# Side-chain replacements in a nanobody against a CDI immunity protein

The target was a CDI immunity protein domain-containing protein from Burkholderiaceae.

Target sequence: MDYFKEAFGGFHPLFDQDAALKLALDVIFADHRLDDLISVISFEERVAGIGGEPGWIIEHREEFDEGWPQGSTFRSFVEPEVYPMENPEFYCDDKTFRRYVEAIANVYEVRHPERKQDLDRLKAALSGL

Starting nanobody, numbered sequentially along the chain: QVQLQESGGGLVQAGGSLRLSCAASGSGFSIIRMGWYRQAPGKEREFVATIAIGGRTNYADSVKGRFTISRDNAKNTVYLQMNSLKPEDTAVYYCAVKTLNLSSGYKVEYYWGQGTQVTVSS

Co-folded model of the target and the binder:
């Protein structure tokens, strides 16, 4: 089962401005990619983002990323041909990104109590945002 | 591993034109964004232009109307056409690339080229 209802209150691909972020996080947590997410948050060696099949990306803003909205630090994108969305791209700041990740991580912890150590490491990384 | 090869720099008189190229080579990646930065002696590196996979471009105000960025997706190559060059454009021009690593974890990674000198004489 996905996380959309419990973590985010729903998912409306035709209307949600944040649909790309919700989708990417749902896939990341469904695949248990907590270490990869920590790497993106912390800029571990050259890493400034994470992607996957069927065609989604989360980017953490670094020096090379010009032309982003003022104050934005994260970009989520889903290829429209793969998953039809009205808003296939979503920019947000650190506070917003942290809030979304915390919401889904809390639901994830209930479903996967065996992963508490990994979740504690993720929460520590988020606190640096 | 991604390797970047810049070319097309050189010496040109003010008002002249140059075309820079940057080819990304290697395996197991796809390109998200490519771009150009420059650094003049004693100054910080500054943004010149970028182009995203979907073709969206962004330019520094100082080069708008004079420089054009383009790409050839089949060759993983970005170009910078520089027209109406001014002495102030004299700098080392660096190619930069943001990639999705398809062979290891779908990480987004970034790479800088070694630079190519552009000198505009008055």
């Amino acid at each position: 089962m996905d996380y959309f209802k419990e973590a985010f209150g729903g998912f409306h691909p035709l209307f949600d401005q944040d649909a790309a972020l919700k989708l990417a996080l749902d896939v990341i947590f469904a695949d248990h990619r907590l270490d990869d997410l920590i790497s993106v948050i912390s800029f571990e060696e050259r890493v400034a983002g994470i992607g996957g099949e069927p065609g989604w990306i989360i980017e953490h803003r670094e020096e090379f990323d010009e032309g982003w909205p003022q104050g934005s630090t994260f970009r989520s994108f889903v290829e429209p041909e793969v998953y039809p969305m009205e808003n296939p791209e979503f920019y947000c700041d650190d506070k917003t990104f942290r809030r979304y990740v915390e919401a889904i991580a809390n639901v994830y912890e209930v479903r996967h109590p065996e992963r508490k150590q990994d979740l504690d490491r993720l929460k520590a990384a988020l606190s640096g945002l | 591993q991604v390797q970047l090869q810049e070319s097309g720099g050189g010496l040109v008189q003010a008002g002249g034109s140059l075309r820079l190229s940057c080819a990304a080579s290697g395996s197991g990646f796809s390109i998200i964004r490519m771009g150009w930065y420059r650094q003049a002696p004693g100054k910080e590196r500054e943004f010149v232009a970028t182009i995203a996979i979907g073709g969206r471009t962004n330019y520094a105000d100082s080069v708008k109307g004079r420089f054009t960025i383009s790409r050839d997706n089949a060759k993983n190559t970005v170009y910078l056409q520089m027209n109406s060059l001014k002495p102030e454009d004299t700098a080392v021009y660096y190619c930069a690339v943001k990639t999705l690593n398809l062979s290891s974890g779908y990480k987004v990674e970034y790479y800088w080229g070694q630079g190519t000198q552009v000198t505009v004489s008055s």

All structures and binding outcomes here were computed, not measured.

## Step 1: N58T+Y106S

For binding the target, N58T+Y106S was predicted to be detrimental. In the binder's CDR3, Tyr106 had lain along target Gly51–Glu53, hydrogen-bonding to Glu53 and pairing backbones with Gly51. Serine only grazed the surface, and binder Lys107 stopped packing against target Asp36. These losses probably outweighed the closer fit of binder Thr58 against target Gly67.

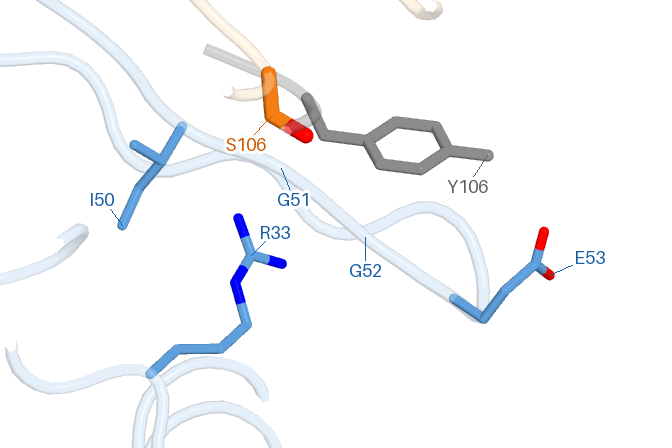
Y106S near target Arg33 and Ile50–Glu53, with the old side chain gray, the new one orange and target residues blue. The close-ups each come from a single predicted structure, whose polar contacts are dashed; the discussion ignores those that don't recur across predictions.

## Step 2: A96Y+K98F+V108Y+Y111W

Next came A96Y+K98F+V108Y+Y111W, which greatly worsened predicted binding and left no reliable pose. Binder Lys98 had formed salt bridges with target Glu59, Glu62 and Asp65, while binder Val108 paired backbones with target Ala48 and Gly49. Lost charge and added bulk were both plausible causes.

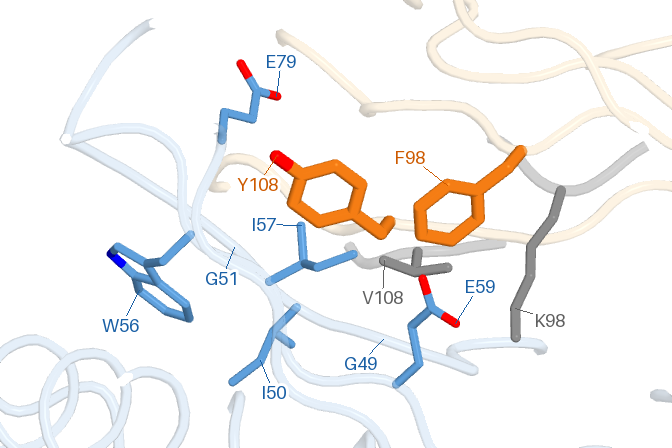
V108Y+K98F with target Gly49–Gly51, Trp56, Ile57 and Glu59.

## Step 3: T50D+V97K+L100I+E109P

T50D+V97K+L100I+E109P was a large computed regression from the parent, still the starting design. Binder Glu109 had rested against target Arg46, while the other replaced residues hardly reached the target. With no trustworthy pose for the variant, the contacts did not explain so large a drop.

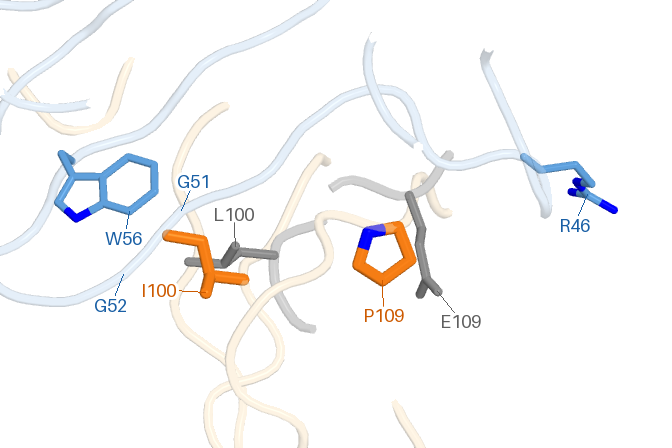
L100I+E109P with target Arg46, Gly51, Gly52 and Trp56.

## Step 4: R33S+R56H+K98L+Y111S

Under R33S+R56H+K98L+Y111S, modelled binding was far worse, and the binder could not be placed reliably. Its Arg33 and Lys98 had both formed salt bridges with target Glu59 and Asp65. Serine and leucine offered that acidic patch no countercharge, a likely contributor.

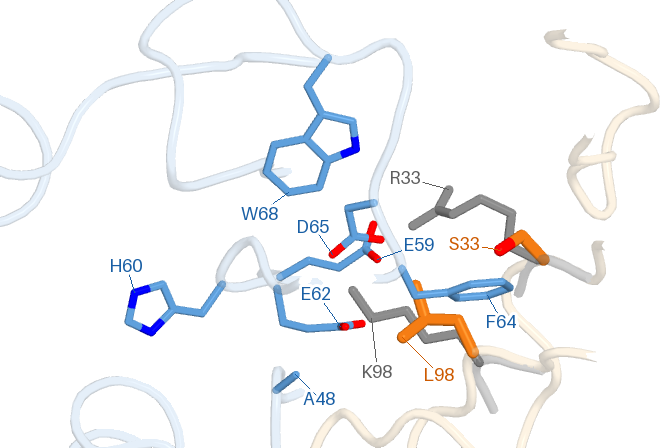
K98L+R33S laid onto the parent's pose, near target Glu59, Glu62, Phe64 and Asp65.

## Step 5: G105N+Y106M+V108R+Y111W

As far as predicted binding went, G105N+Y106M+V108R+Y111W was strongly detrimental. The parent's CDR3 had run along target Ala48–Gly51, held by backbone hydrogen bonds from binder Tyr106 and Val108. Rewriting this stretch may have disturbed the pairing, though no dependable pose emerged to show it.

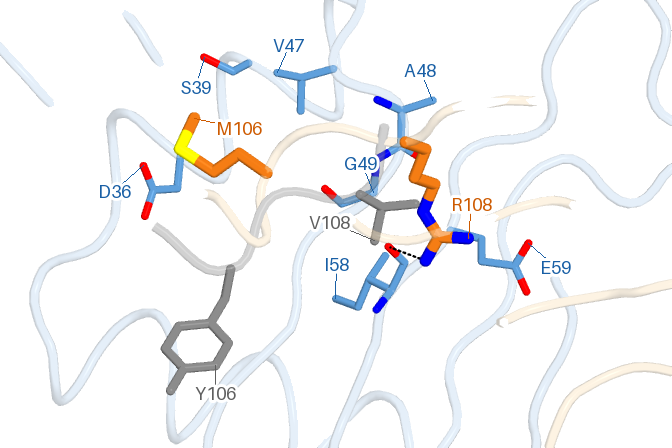
V108R+Y106M with target Asp36, Val47–Gly49 and Glu59.

## Step 6: I32R+Y106N

Then came I32R+Y106N, which weakened predicted binding and left the pose uncertain. Binder Ile32 had made a hydrophobic contact with target Ile57, which a charged arginine might suit less well. Its effect could not be separated from that of replacing binder Tyr106.

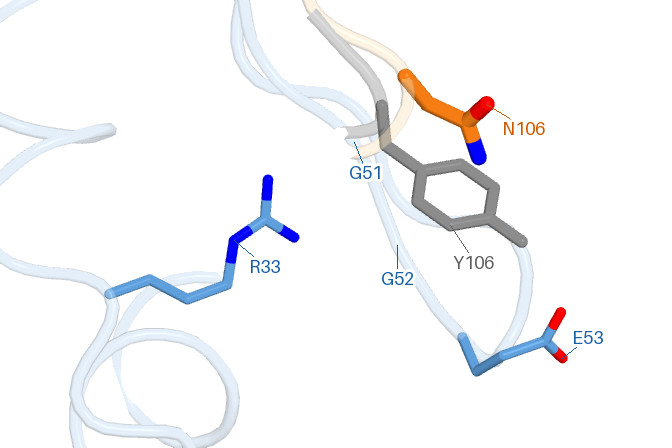
Y106N beside target Arg33 and Gly51–Glu53.

## Step 7: I53W+S103D+V108I+Y110R

I53W+S103D+V108I+Y110R fell behind the parent in predicted binding. Binder Trp53 gained packing against target Phe77 and Glu79, and binder Arg110 formed salt bridges with target Glu62 and Asp65. However, binder residues 109–111 let go of target Arg46, and binder Ile108 kept backbone pairing with target Gly49 but not Ala48. The new contacts apparently did not compensate.

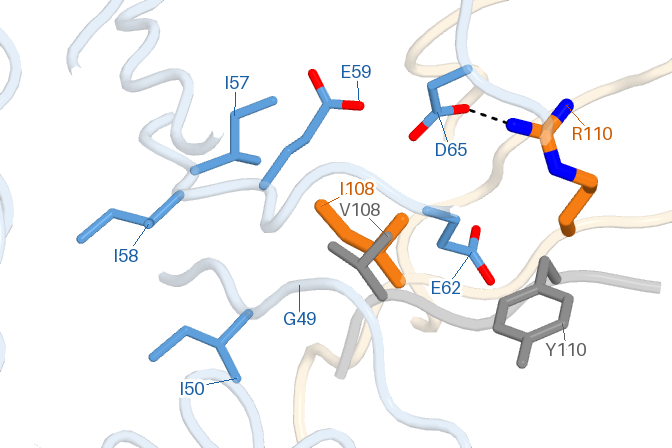
V108I+Y110R with target Gly49, Ile50, Ile57, Glu62 and Asp65.

## Step 8: Y106N+K107N

With Y106N+K107N, computed binding was worse, and the complex had no convincing arrangement. Besides removing the binder's tyrosine ring, the pair took away the charge with which binder Lys107 had engaged target Asp36. Either loss could have mattered.

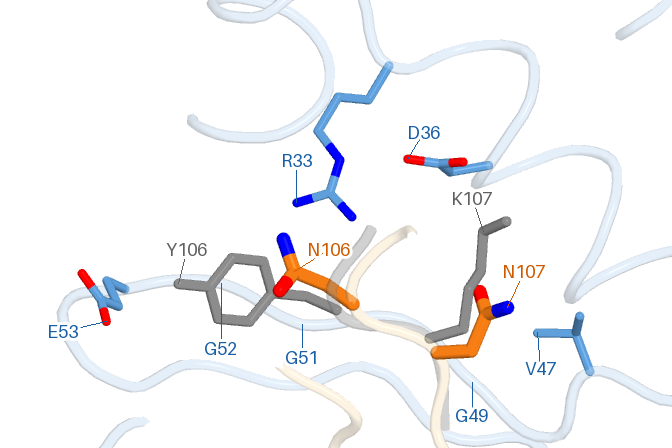
Y106N+K107N near target Arg33, Asp36 and Gly51–Glu53.

## Step 9: R33G+K98F

In terms of predicted binding, R33G+K98F was highly detrimental, and no reliable pose resulted. This time only the binder's positive side chains facing target Glu59 and Asp65 were replaced. That strengthened the case for charge pairing there, without showing which residue mattered more.

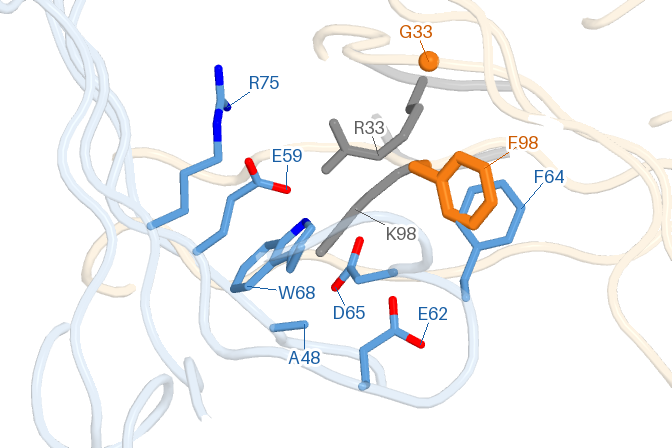
K98F+R33G superimposed on the parent's pose, near target Glu59, Glu62, Asp65 and Arg75.

## Step 10: R33L+L100W

The next pair was R33L+L100W, which worsened modelled binding and made the binder's placement uncertain. Binder Lys98 remained, but Leu33 could not reproduce arginine's salt bridges to target Glu59 and Asp65. The bulky tryptophan may also have contributed.

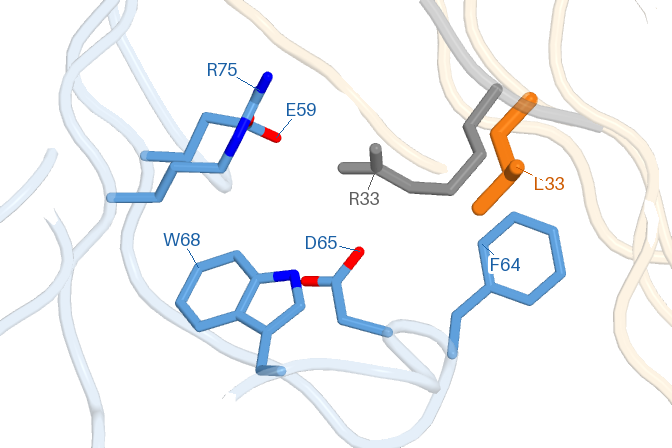
R33L among target Glu59, Phe64, Asp65, Trp68 and Arg75.

## Step 11: I53N+Y106G

I53N+Y106G was a large predicted improvement and became the new parent. Binder Ile53 had lacked a steady partner, whereas asparagine hydrogen-bonded to target Arg75 and packed against Phe77. Binder Gly106 gave up the tyrosine's contacts, and some packing on target Phe64 and Asp36 disappeared. In exchange, binder Leu100 settled against target Ile50 and Ile57, and binder Tyr110 hydrogen-bonded to target Asp65.

The binder's Tyr106 was therefore dispensable here. Glycine may have let CDR3 reseat in a way that serine, methionine and asparagine had not, although neither replacement was tested alone.

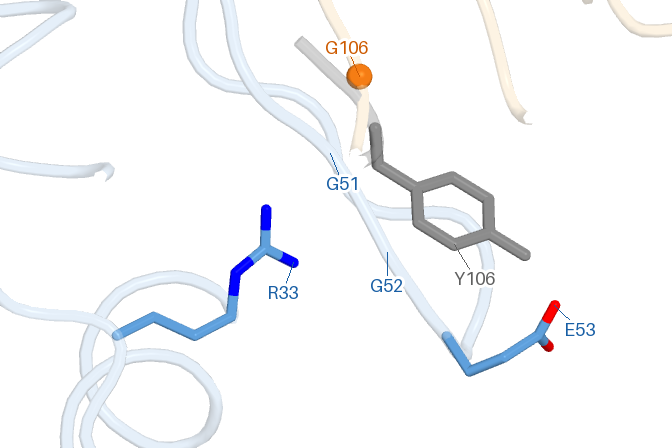
Y106G beside target Arg33 and Gly51–Glu53.

## Step 12: A52N+N58H

Under A52N+N58H, predicted binding was better, and both replacements were carried forward. Binder Ala52 had only brushed target Arg75, while the asparagine amide hydrogen-bonded to target Glu89. Binder His58 traded a hydrogen bond to the backbone of target Gly67 for packing across both Glu66 and Gly67. Either CDR2 change could have supplied the gain.

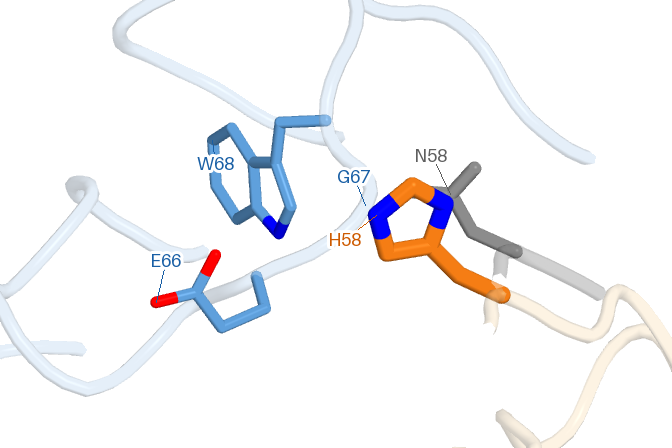
N58H beside target Glu66, Gly67 and Trp68.

## Step 13: S30L+N53Y

For modelled binding, S30L+N53Y was severely detrimental. Both new side chains reached target Ile57, and the tyrosine stayed against target Phe77, but it hydrogen-bonded to Glu79 instead of Arg75. Binder Leu100 left target Ile57, and binder Tyr37 lost its bond to the backbone of target Phe64. The added bulk may have displaced more useful contacts.

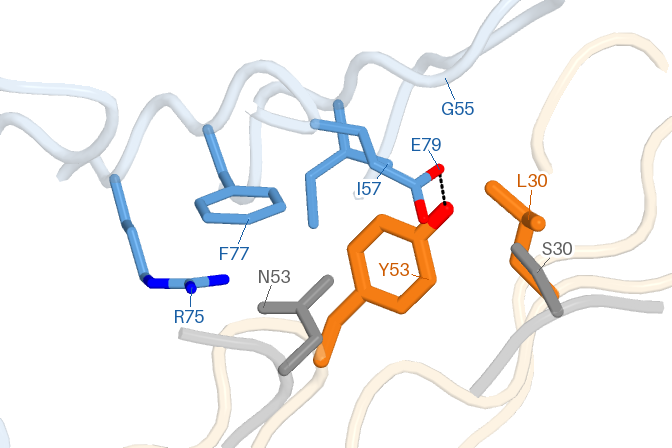
N53Y+S30L with target Ile57, Arg75, Phe77 and Glu79.

## Step 14: N53I+Y110L

There followed N53I+Y110L, which sharply reduced predicted binding. The restored isoleucine packed against target Phe77 and Glu79 but lacked a polar group for Arg75. Binder Leu110 found no steady partner, where tyrosine had engaged target Phe64 and Asp65. Both sites seemed to want hydrogen bonding as well as packing.

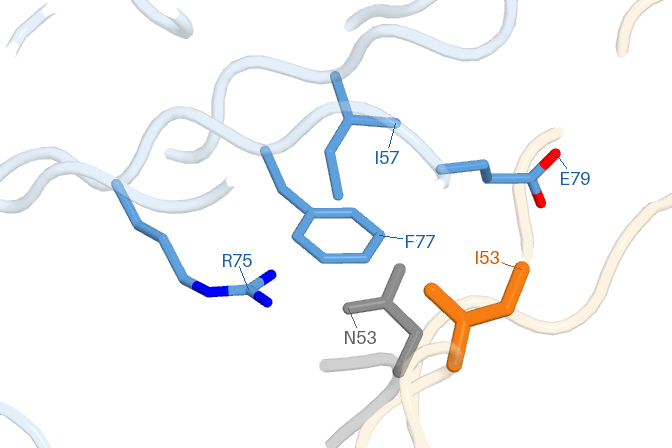
N53I near target Ile57, Arg75, Phe77 and Glu79.

## Step 15: G54R+Y110R

G54R+Y110R was a computed regression from the parent. Binder Arg54 and Arg110 formed salt bridges with target Glu89 and Glu62, respectively. Yet target Asp65 lost its bonds to binder Tyr110 and Arg33, and binder Leu100 slipped off target Ile57. Even on this acidic surface, placement apparently mattered more than extra positive charge.

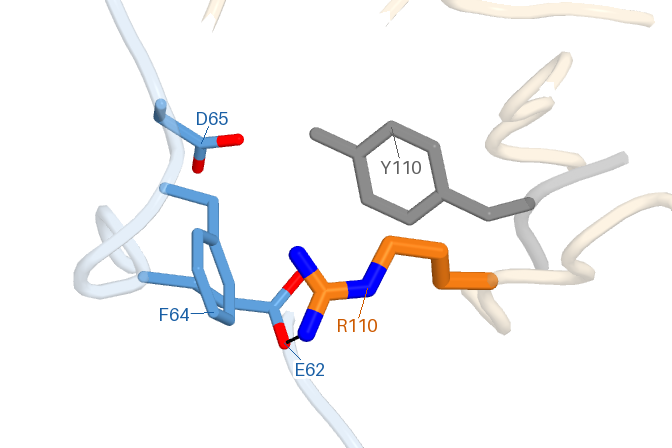
Y110R with target Glu62, Phe64 and Asp65.

## Step 16: R33P+N53F

With R33P+N53F, binding was expected to be much worse, and no credible pose was found. Proline removed the charge facing target Glu59 and Asp65 and may have distorted the binder's backbone. Phenylalanine lacked the amide that had suited target Arg75.

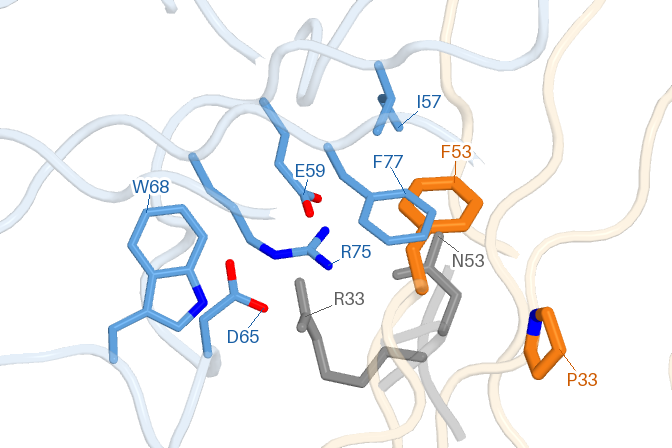
N53F+R33P near target Glu59, Asp65, Arg75 and Phe77.

## Step 17: S30R+T50I+L100Y+L102P

As for predicted binding, S30R+T50I+L100Y+L102P was beneficial, and this variant became the parent. Previously unengaged binder positions joined the interface: Arg30 formed a salt bridge with target Glu53 and a hydrogen bond to the Pro54 backbone, while binder Pro102 lay against target Gly52 and Glu53. Binder Tyr100 kept leucine's packing on target Gly51 and Ile57, exchanged Ile50 for Trp56, and hydrogen-bonded to Glu79. Binder Ile50, like threonine before it, only skimmed target Glu66. No single replacement could be credited.

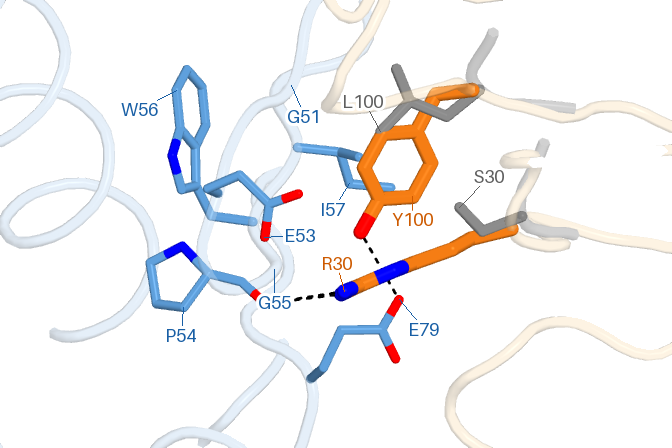
L100Y+S30R with target Gly51, Glu53, Pro54, Trp56, Ile57 and Glu79.

## Step 18: G54L+H58R+G106D+Y110F

Next was G54L+H58R+G106D+Y110F, which lowered predicted binding. Binder Leu54 gained packing around target Phe77, and binder Asp106 traded glycine's backbone bond with target Gly51 for a salt bridge to target Arg33. Binder Arg58 lost the packing on target Glu66, and binder Asn52 lost a hydrogen bond to target Tyr91. Binder Phe110 held no steady contact, suggesting that the tyrosine hydroxyl had anchored the ring through target Asp65.

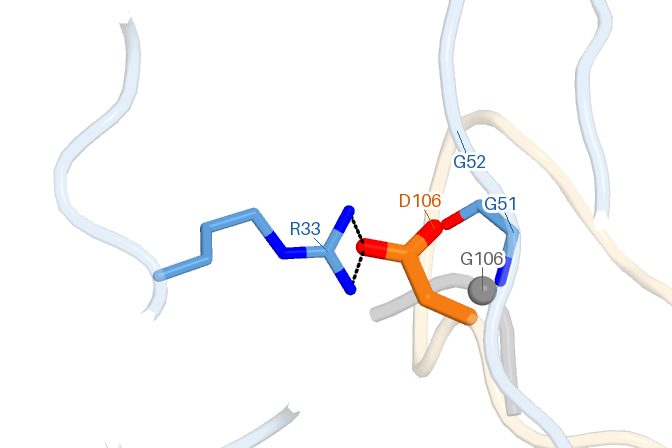
G106D beside target Arg33, Gly51 and Gly52.

## What the target wants from a binder

The best design came from step 17 and carried S30R+T50I+A52N+I53N+N58H+L100Y+L102P+Y106G. It was predicted to bind far better than the start, with a confidently modelled interface.

Final sequence: QVQLQESGGGLVQAGGSLRLSCAASGSGFRIIRMGWYRQAPGKEREFVAIINNGGRTHYADSVKGRFTISRDNAKNTVYLQMNSLKPEDTAVYYCAVKTYNPSSGGKVEYYWGQGTQVTVSS

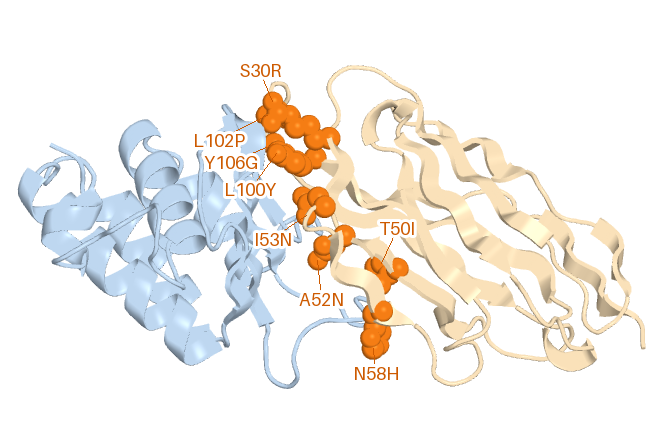
The whole final complex, with the target pale blue, the binder pale orange and side chains that differ from the start as orange spheres.

The predictions favored positive side chains at binder positions 33 and 98, facing target Glu59 and Asp65, with binder Tyr110 also bonding to that aspartate. In CDR2 they favored small polar groups: Asn52 for target Glu89 and Tyr91, and Asn53 for target Arg75 and Phe77, accompanied by binder His58 over target Glu66 and Gly67.

Along target Gly49–Gly51, the preferred binder paired backbones through Val108 and a flexible Gly106. Its Ile32 and Tyr100 covered target Ile57, while its Arg30 and Pro102 engaged the target's Glu53 loop.

Because replacements always came in groups, these assignments remain inferences. The predictions disfavored binders that neutralized Arg33 or Lys98, replaced Tyr110, enlarged Val108, or put a hydrophobic or aromatic residue at position 53, even when new contacts formed.